Biochemist: The target is a metallo-beta-lactamase domain-containing protein, with this sequence: MPSFPPALAHNAIEEILPDLFFVSGAMETVLMDLDWQFSRNMTIVRDGERLILINTVRLDDDGLAELDRLGKVTDVIRLGALHGRDDAFYVDRYQAQYWVMPGLEPEDQSGSERETNVLGQTLPLSDASLFQFQTTKLPEGVLHLQRDGGILIACDALQNWLKPDEHFCDASRQRMEQMGFFTPANIGPVWLQAAEPAAEDFNRLKTLNFKHVLCGHGQPLLDNAKEDFSATFDRVFHCQA

The starting minibinder is: RDRARRLMSFVPNMDESDEDDMEEIKEMLRELFEEMKEEGDGEDEEKEMNEIMMIALLVIQRFGF

Folding the sequences together gives this model.
């Protein structure tokens, strides 16, 4: 009988744009005898009657009932190496298809009844494409949806924490402020150090047409996301216009 | 210092399903943290502690703790 990490505190599911839903929840643990608590986000795309879950956050029973009222969960997407904690729960609960970035395939699929799909030219979403970071030490992707003037759904590379939210303990607020996490339209500080991306990936990302970004961390950035994130890419990587 | 940099580079490539490797990394990180606390009165202490905290966040997110 499979055992999954328990649901932690989370907000209600919100519809951010038509058929695009968002929920923020806590991540909490003890490491080095220090308490850690910070937020992470699940994005839910409705495509017809299907729901595609991205960067999953395990919901409690009330949240799962709310999710079930939105549509039928059919697919789970893992966009980066530093997310994935709750993916198996949703795959098991809904018998969903599981999709990962190239390089995130499980090494041992022994005993698994479901194959892991690899994101690429085939996606479980209509009118969408995959942007792949190509220079990084970690596999990571961004989904580019054509709807609503263009939407990016990111993982750890793009973040938008304006300030600590209700899912932060005081110690994590202090530590993560010193790391530079509380900056709008940000590149994830830990991801930046671990993945070591080169400027050409962000030059490619800037060529996409989009107005909105939803991230694995921080609040949605709507309407002006391309301008705001492009300014960050230019500042951090000295990108050529 | 060298161990912190090696952890930052090594942890992303570890098998996230290997429970023995996860516990070994937790123990290495705890030992590094304790060493930095005992040595830590130099001008670089704040920067070194920040690096250890960033590695801790990397470990938490990589292994889904």
């Amino acid at each position: 009988m499979p055992s999954f990490p328990p649901a932690l505190a989370h907000n209600a599911i919100e519809e951010i744009l038509p058929d695009l839903f968002f929920v923020s929840g806590a991540m909490e643990t003890v490491l080095m005898d220090l308490d850690w608590q910070f937020s992470r986000n699940m994005t839910i795309v409705r495509d017809g009657e299907r729901l595609i879950l991205i960067n999953t956050v395990r919901l409690d029973d009330d949240g799962l009932a709310e999710l079930d009222r939105l549509g039928k969960v059919t697919d789970v997407i893992r966009l980066g190496a530093l997310h994935g904690r709750d993916d198996a729960f949703y795959v098991d609960r809904y018998q969903a298809q599981y999709w990962v970035m190239p390089g995130l395939e499980p090494e041992d699929q022994s005993g698994s009844e479901r194959e892991t799909n690899v994101l690429g030219q085939t996606l479980p979403l209509s009118d969408a494409s995959l942007f792949q970071f190509q220079t990084t030490k970690l596999p990571e992707g961004v989904l580019h949806l054509q709807r609503d003037g263009g939407i990016l759904i990111a993982c750890d590379a793009l973040q938008n924490w304006l300030k600590p939210d209700e899912h932060f303990c005081d110690a994590s607020r202090q530590r993560m402020e010193q790391m530079g996490f509380f900056t709008p339209a940000n590149i994830g500080p830990v991801w930046l150090q671990a993945a070591e991306p080169a400027a050409e990936d962000f030059n490619r990302l800037k060529t996409l047409n989009f107005k909105h970004v939803l991230c694995g961390h921080g609040q949605p950035l709507l309407d002006n996301a391309k301008e705001d994130f492009s300014a960050t890419f230019d500042r951090v990587f000295h990108c050529q216009a | 210092r060298d161990r912190a940099r090696r952890l930052m580079s090594f942890v992303p490539n570890m098998d996230e399903s290997d429970e023995d490797d996860m516990e070994e990394i937790k123990e290495m990180l705890r030992e590094l943290f304790e060493e930095m606390k005992e040595e830590g009165d130099g001008e670089d202490e704040e920067k070194e502690m920040n690096e250890i905290m960033m590695i801790a966040l990397l470990v938490i997110q990589r292994f889904g703790f």

Structural biologist: Every structure and outcome we discuss is computed rather than measured.

Biochemist: The first candidate is K26->V/A56->K. The binder's K26, in helix 2, rests on target L31, and its A56, in helix 3, on target M32 and W36. How would this change engagement?

Structural biologist: Predicted engagement weakens greatly, and no reliable pose emerges. A long, charged lysine probably fits poorly in the hydrophobic space around position 56, though neither swap is tested alone.

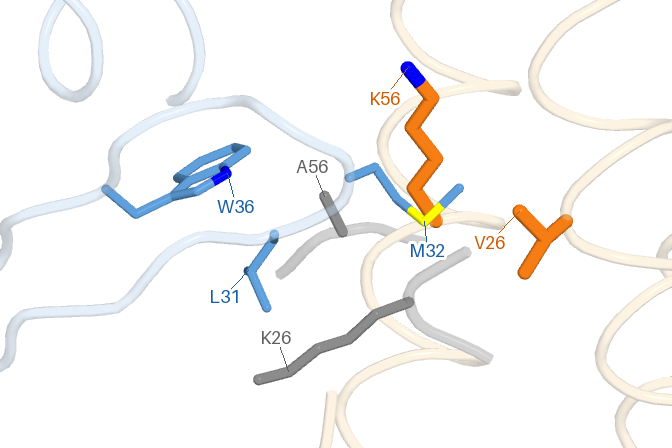
Binder swaps K26->V/A56->K near target L31, M32 and W36, with old side chains gray, new ones orange and target residues blue. The close-ups each come from a single predicted structure, whose polar contacts are dashed; only those that persist from model to model count as bonds in the text.

Biochemist: The binder's R62, in helix 3, touches target L82 and lies near positively charged R78, while its loop residue F65 meets target T29. True or false: R62->K/F65->M would outperform the running best.

Structural biologist: True, it is predicted to bind better and becomes the running best. K62 keeps target L82 without the close approach to R78, and M65 reaches target L31 as well as T29. Less repulsion, extra packing or both may explain it.

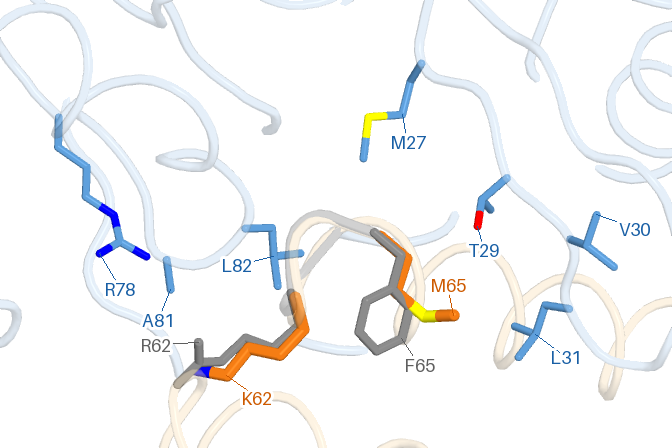
Binder swaps R62->K/F65->M near target T29, L31, R78 and L82.

Biochemist: The binder's M8, in helix 1, contacts target Q193 and A194. Its I60, in helix 3, nestles among target M27, T29, L31, W36 and F38. What happens with M8->Y/I60->M?

Structural biologist: Predicted binding goes down. Y8 keeps the same partners, while M60 trades target L31 for E28. Branched isoleucine may fill that hydrophobic patch better than flexible methionine.

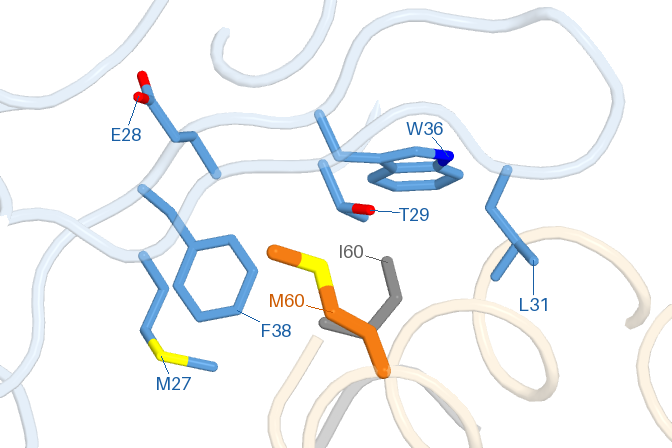
Binder swap I60->M among target M27, E28, T29, L31, W36 and F38.

Biochemist: The binder's P12, in helix 1, lies against target L138, and its A56 now against just W36. True or false: P12->Y/A56->F would cost some binding.

Structural biologist: True, modelled binding drops. Y12 adds target L82, K137, A194 and A195, and F56 adds L31, M32 and L34. However, binder L29 loses target L31 and M32, and binder F33 loses M32. The ring at 56 may displace helix 2's own packing.

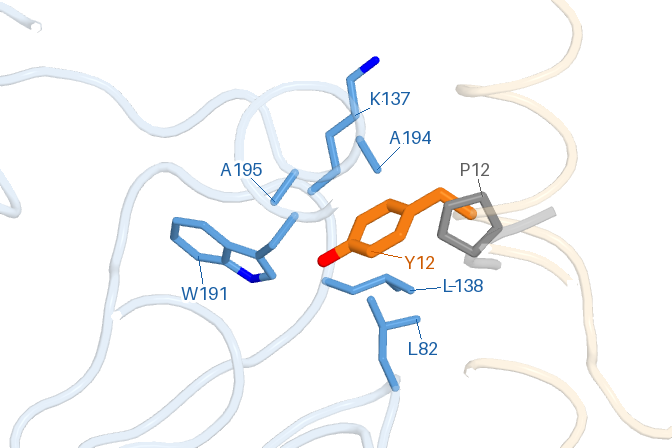
Binder swap P12->Y near target L82, K137, L138 and A194.

Biochemist: The binder's F33, in helix 2, covers target M32 and L34, and its Q61, in helix 3, hydrogen-bonds to target H217. Does F33->I/Q61->Y reduce affinity?

Structural biologist: Yes, predicted affinity decreases. I33 only grazes target M32. Y61 contacts target F38, L82, D156, V190 and H217 but lacks the hydrogen bond. Either loss could outweigh the added packing.

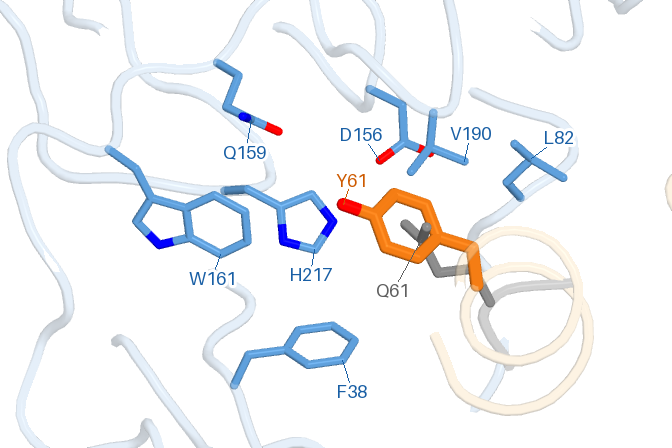
Binder swap Q61->Y near target F38, L82, D156, V190 and H217.

Biochemist: The binder's L29, in helix 2, leans on target L31 and M32, and its I60 occupies the patch around target W36 and F38. How would L29->A/I60->E change engagement?

Structural biologist: Computed engagement weakens sharply, leaving no trustworthy pose. Trimming one hydrophobic side chain while burying a charge in place of another is the likely problem.

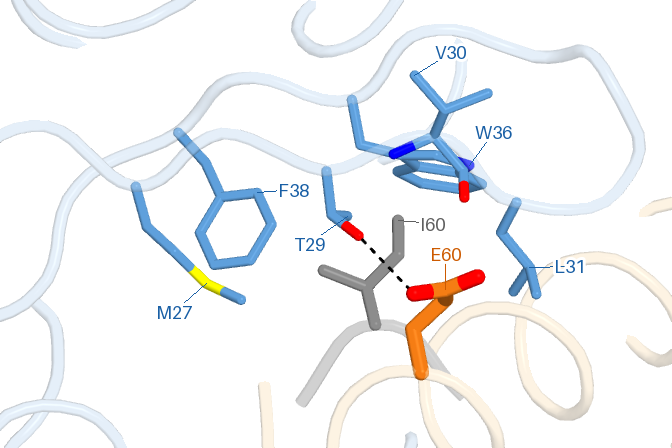
Binder swap I60->E near target M27, T29, L31, W36 and F38.

Biochemist: The binder's loop residue E16 forms a salt bridge with target R78, and its F33 sits on target M32 and L34. True or false: E16->F/F33->W would outperform the running best.

Structural biologist: False, it is expected to underperform. F16 hardly reaches target R78, while W33 retains both partners. The lost bridge, an exposed phenylalanine or tryptophan's bulk could each contribute.

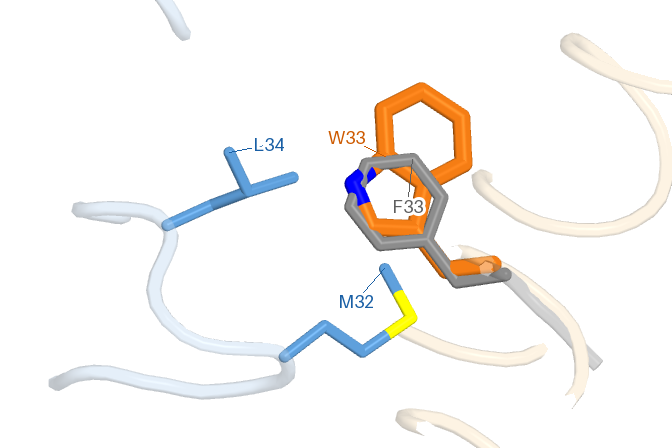
Binder swap F33->W beside target M32 and L34.

Biochemist: The binder's R30, in helix 2, skims target M32 and D33, and its I52, in helix 3, presses on M32. What happens with R30->G/I52->T?

Structural biologist: Predicted binding falls steeply, and the binder cannot be placed reliably. Glycine may destabilize the helix, while threonine offers target M32 less hydrophobic surface.

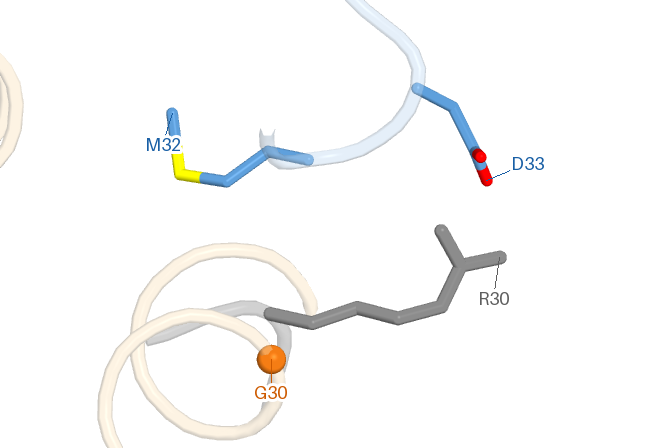
Binder swap R30->G, overlaid on the earlier pose, near target M32 and D33.

Biochemist: The binder's A56 touches target W36, and its K62 touches target L82. True or false: A56->Y/K62->R would cost some binding.

Structural biologist: True, a loss is predicted. R62 keeps target L82, and Y56 spreads over target L31, M32, L34 and W36. Binder K26 and L29 lose target L31, and binder F33 loses M32. As with phenylalanine, a ring at 56 seems to crowd its neighbors.

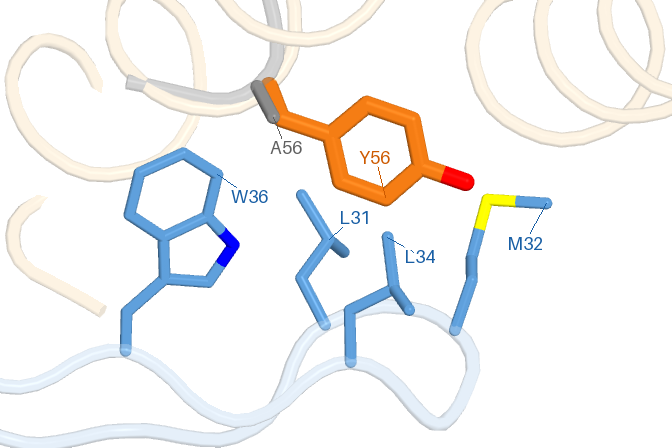
Binder swap A56->Y among target L31, M32, L34 and W36.

Biochemist: The binder's M53, in helix 3, contacts target M32, L34, W36, R175 and M179, while its R30 brushes target M32 and D33. Does R30->K/M53->I reduce affinity?

Structural biologist: No, predicted affinity is about steady, so the running best stays. K30 settles against target M32 and forms a salt bridge with D33, while I53 gives up target M32 and L34. Gain and loss may cancel.

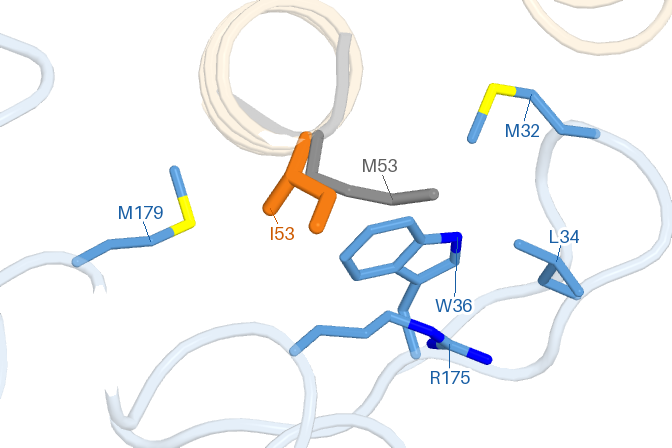
Binder swap M53->I near target M32, L34, W36, R175 and M179.

Biochemist: Back to the binder's Q61, hydrogen-bonded to target H217, and its K62, against target L82. How would Q61->E/K62->A change engagement?

Structural biologist: It weakens modelled engagement. E61 touches target F38 and L82 but loses the hydrogen bond and sits near target D156, where like charges probably repel. A62 also makes only faint contact with target L82.

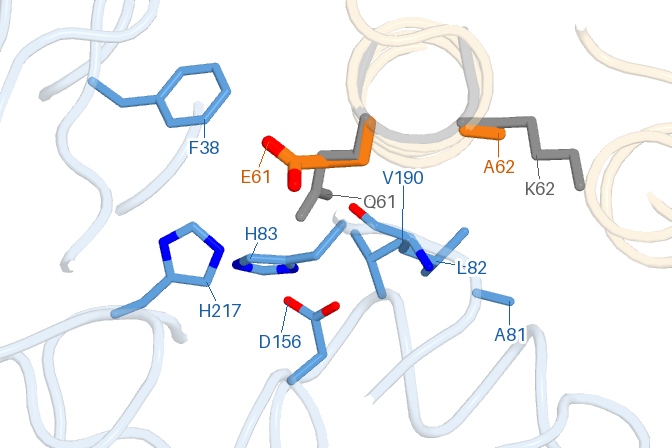
Binder swaps Q61->E/K62->A near target F38, L82, D156 and H217.

Biochemist: The binder's P12 meets target L138, and its M53 spans target M32, L34, W36, R175 and M179. True or false: P12->L/M53->W would outperform the running best.

Structural biologist: False, they roughly tie in the predictions, and the swaps are not kept. L12 adds target A194, though binder M8 loses it. W53 keeps methionine's partners, suggesting there is room for bulk there.

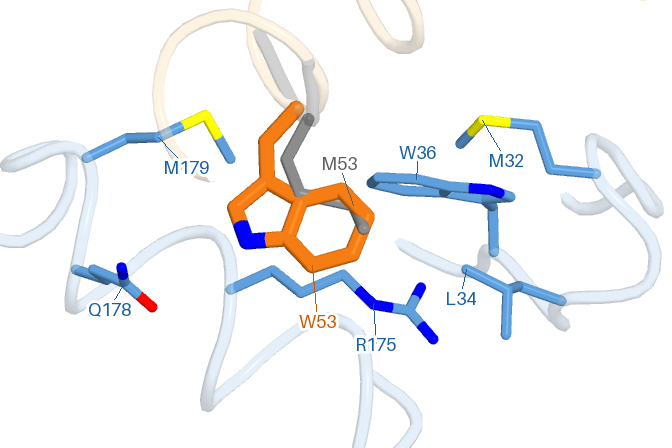
Binder swap M53->W near target M32, L34, W36, R175 and M179.

Biochemist: The binder's E16 pairs with target R78, and its K26 lies on target L31. What happens with E16->P/K26->I?

Structural biologist: Predicted binding stays about put, and the running best is unchanged. P16 has no stable contact, while I26 holds target L31. The salt bridge seems dispensable, unless isoleucine compensates for it.

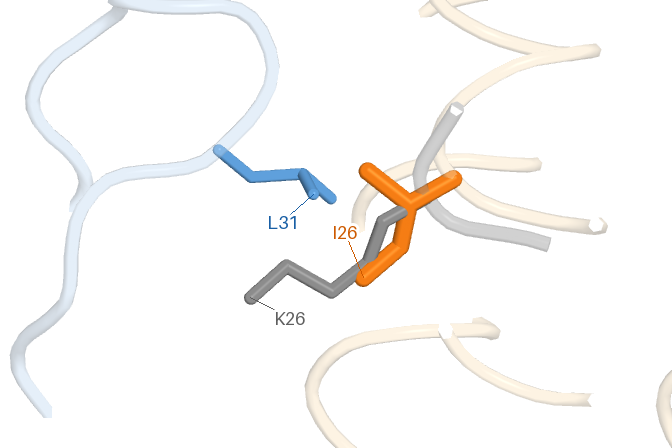
Binder swap K26->I beside target L31.

Biochemist: The binder's N13, in helix 1, grazes target K137 and L138, and its F33 covers target M32 and L34. True or false: N13->E/F33->Y would cost some binding.

Structural biologist: False, it gains predicted binding and becomes the running best. E13 has no lasting target contact, and Y33 keeps the same partners. Binder P12 and L58 pick up target A194, while binder M53 loses M179. The binder may settle differently, but the contacts don't clearly explain the gain.

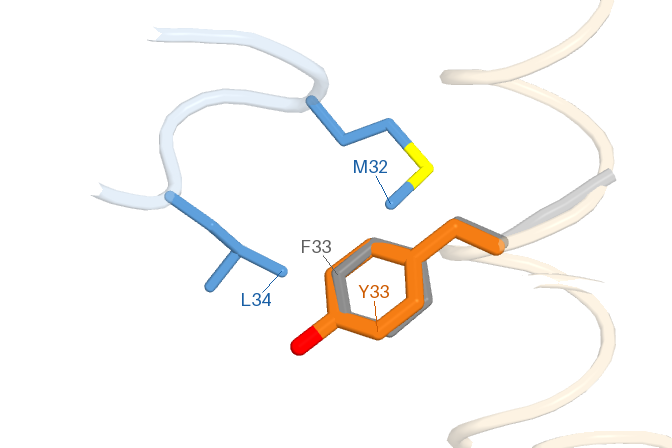
Binder swap F33->Y beside target M32 and L34.

Biochemist: The binder's S9, in helix 1, lightly touches target K137 and E196. Its M54, in helix 3, contacts target M179, P189, V190 and Q193. Does S9->D/M54->L reduce affinity?

Structural biologist: Yes, computed affinity decreases. D9 forms a salt bridge with target K137 but approaches negatively charged E196. L54 trades target Q193 for F181, and binder P12 and L58 lose target A194. Repulsion or altered packing could be responsible.

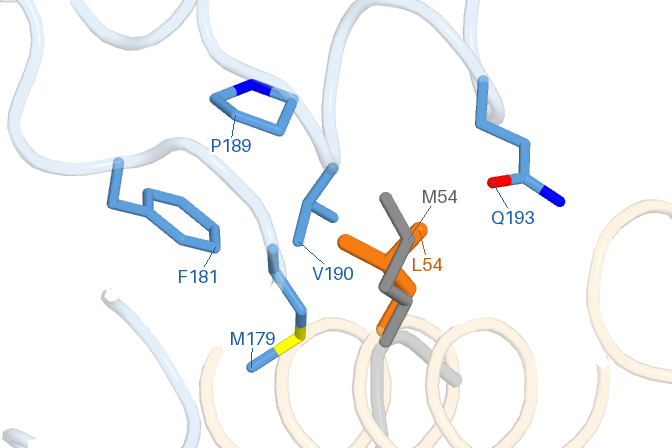
Binder swap M54->L near target M179, F181, P189, V190 and Q193.

Biochemist: The binder's E51, in helix 3, has no consistent target contact, and its loop residue G64 just reaches target M27 and R85. How would E51->P/G64->Q change engagement?

Structural biologist: Predicted engagement is far weaker, with no dependable pose. Proline probably disrupts the main binding helix, and the loop may need glycine's flexibility.

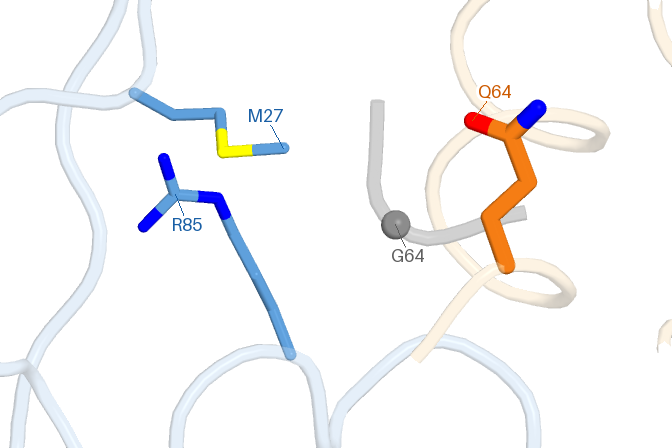
Binder swap G64->Q, overlaid on the earlier pose, near target M27 and R85.

Biochemist: Which design is best overall?

Structural biologist: The one carrying N13->E/F33->Y/R62->K/F65->M. It is predicted to bind far better than the start, with a confidently modelled interface: RDRARRLMSFVPEMDESDEDDMEEIKEMLRELYEEMKEEGDGEDEEKEMNEIMMIALLVIQKFGM

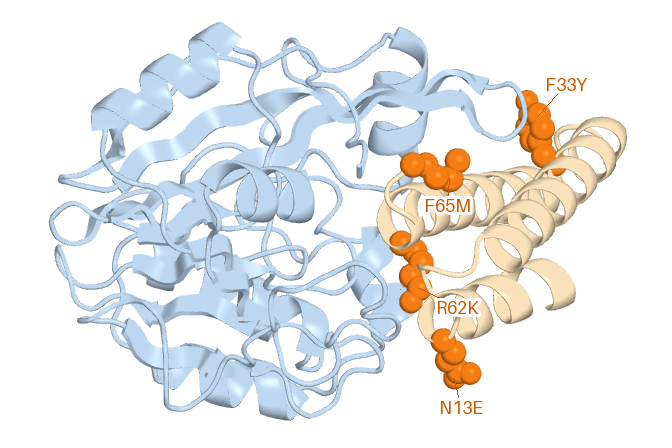
The final complex, with the target pale blue, the binder pale orange and side chains that differ from the start as orange spheres.

Biochemist: What does this target want from a binder?

Structural biologist: The predictions favor a hydrophobic face on helix 3. Binder I52, M53, L57 and I60 together cover the target's patch of L31, M32, W36 and F38, while binder M54, L57 and L58 gather around target V190. Helix 2 adds L29 and a ring at 33, tyrosine in the best design, against target M32.

On the binder, they also favor small alanine at 56, branched isoleucine at 60, neutral glutamine at 61 to hydrogen-bond with target H217, and lysine at 62 together with methionine at 65. Position 53 appears to accept several hydrophobic shapes.

They disfavor bulk at 56 even when it adds contacts, charges at 56 or 60, like charges near target R78, D156 or E196, and new glycines or prolines in helices 2 and 3. Since the swaps all come in pairs, each single-position preference remains an inference.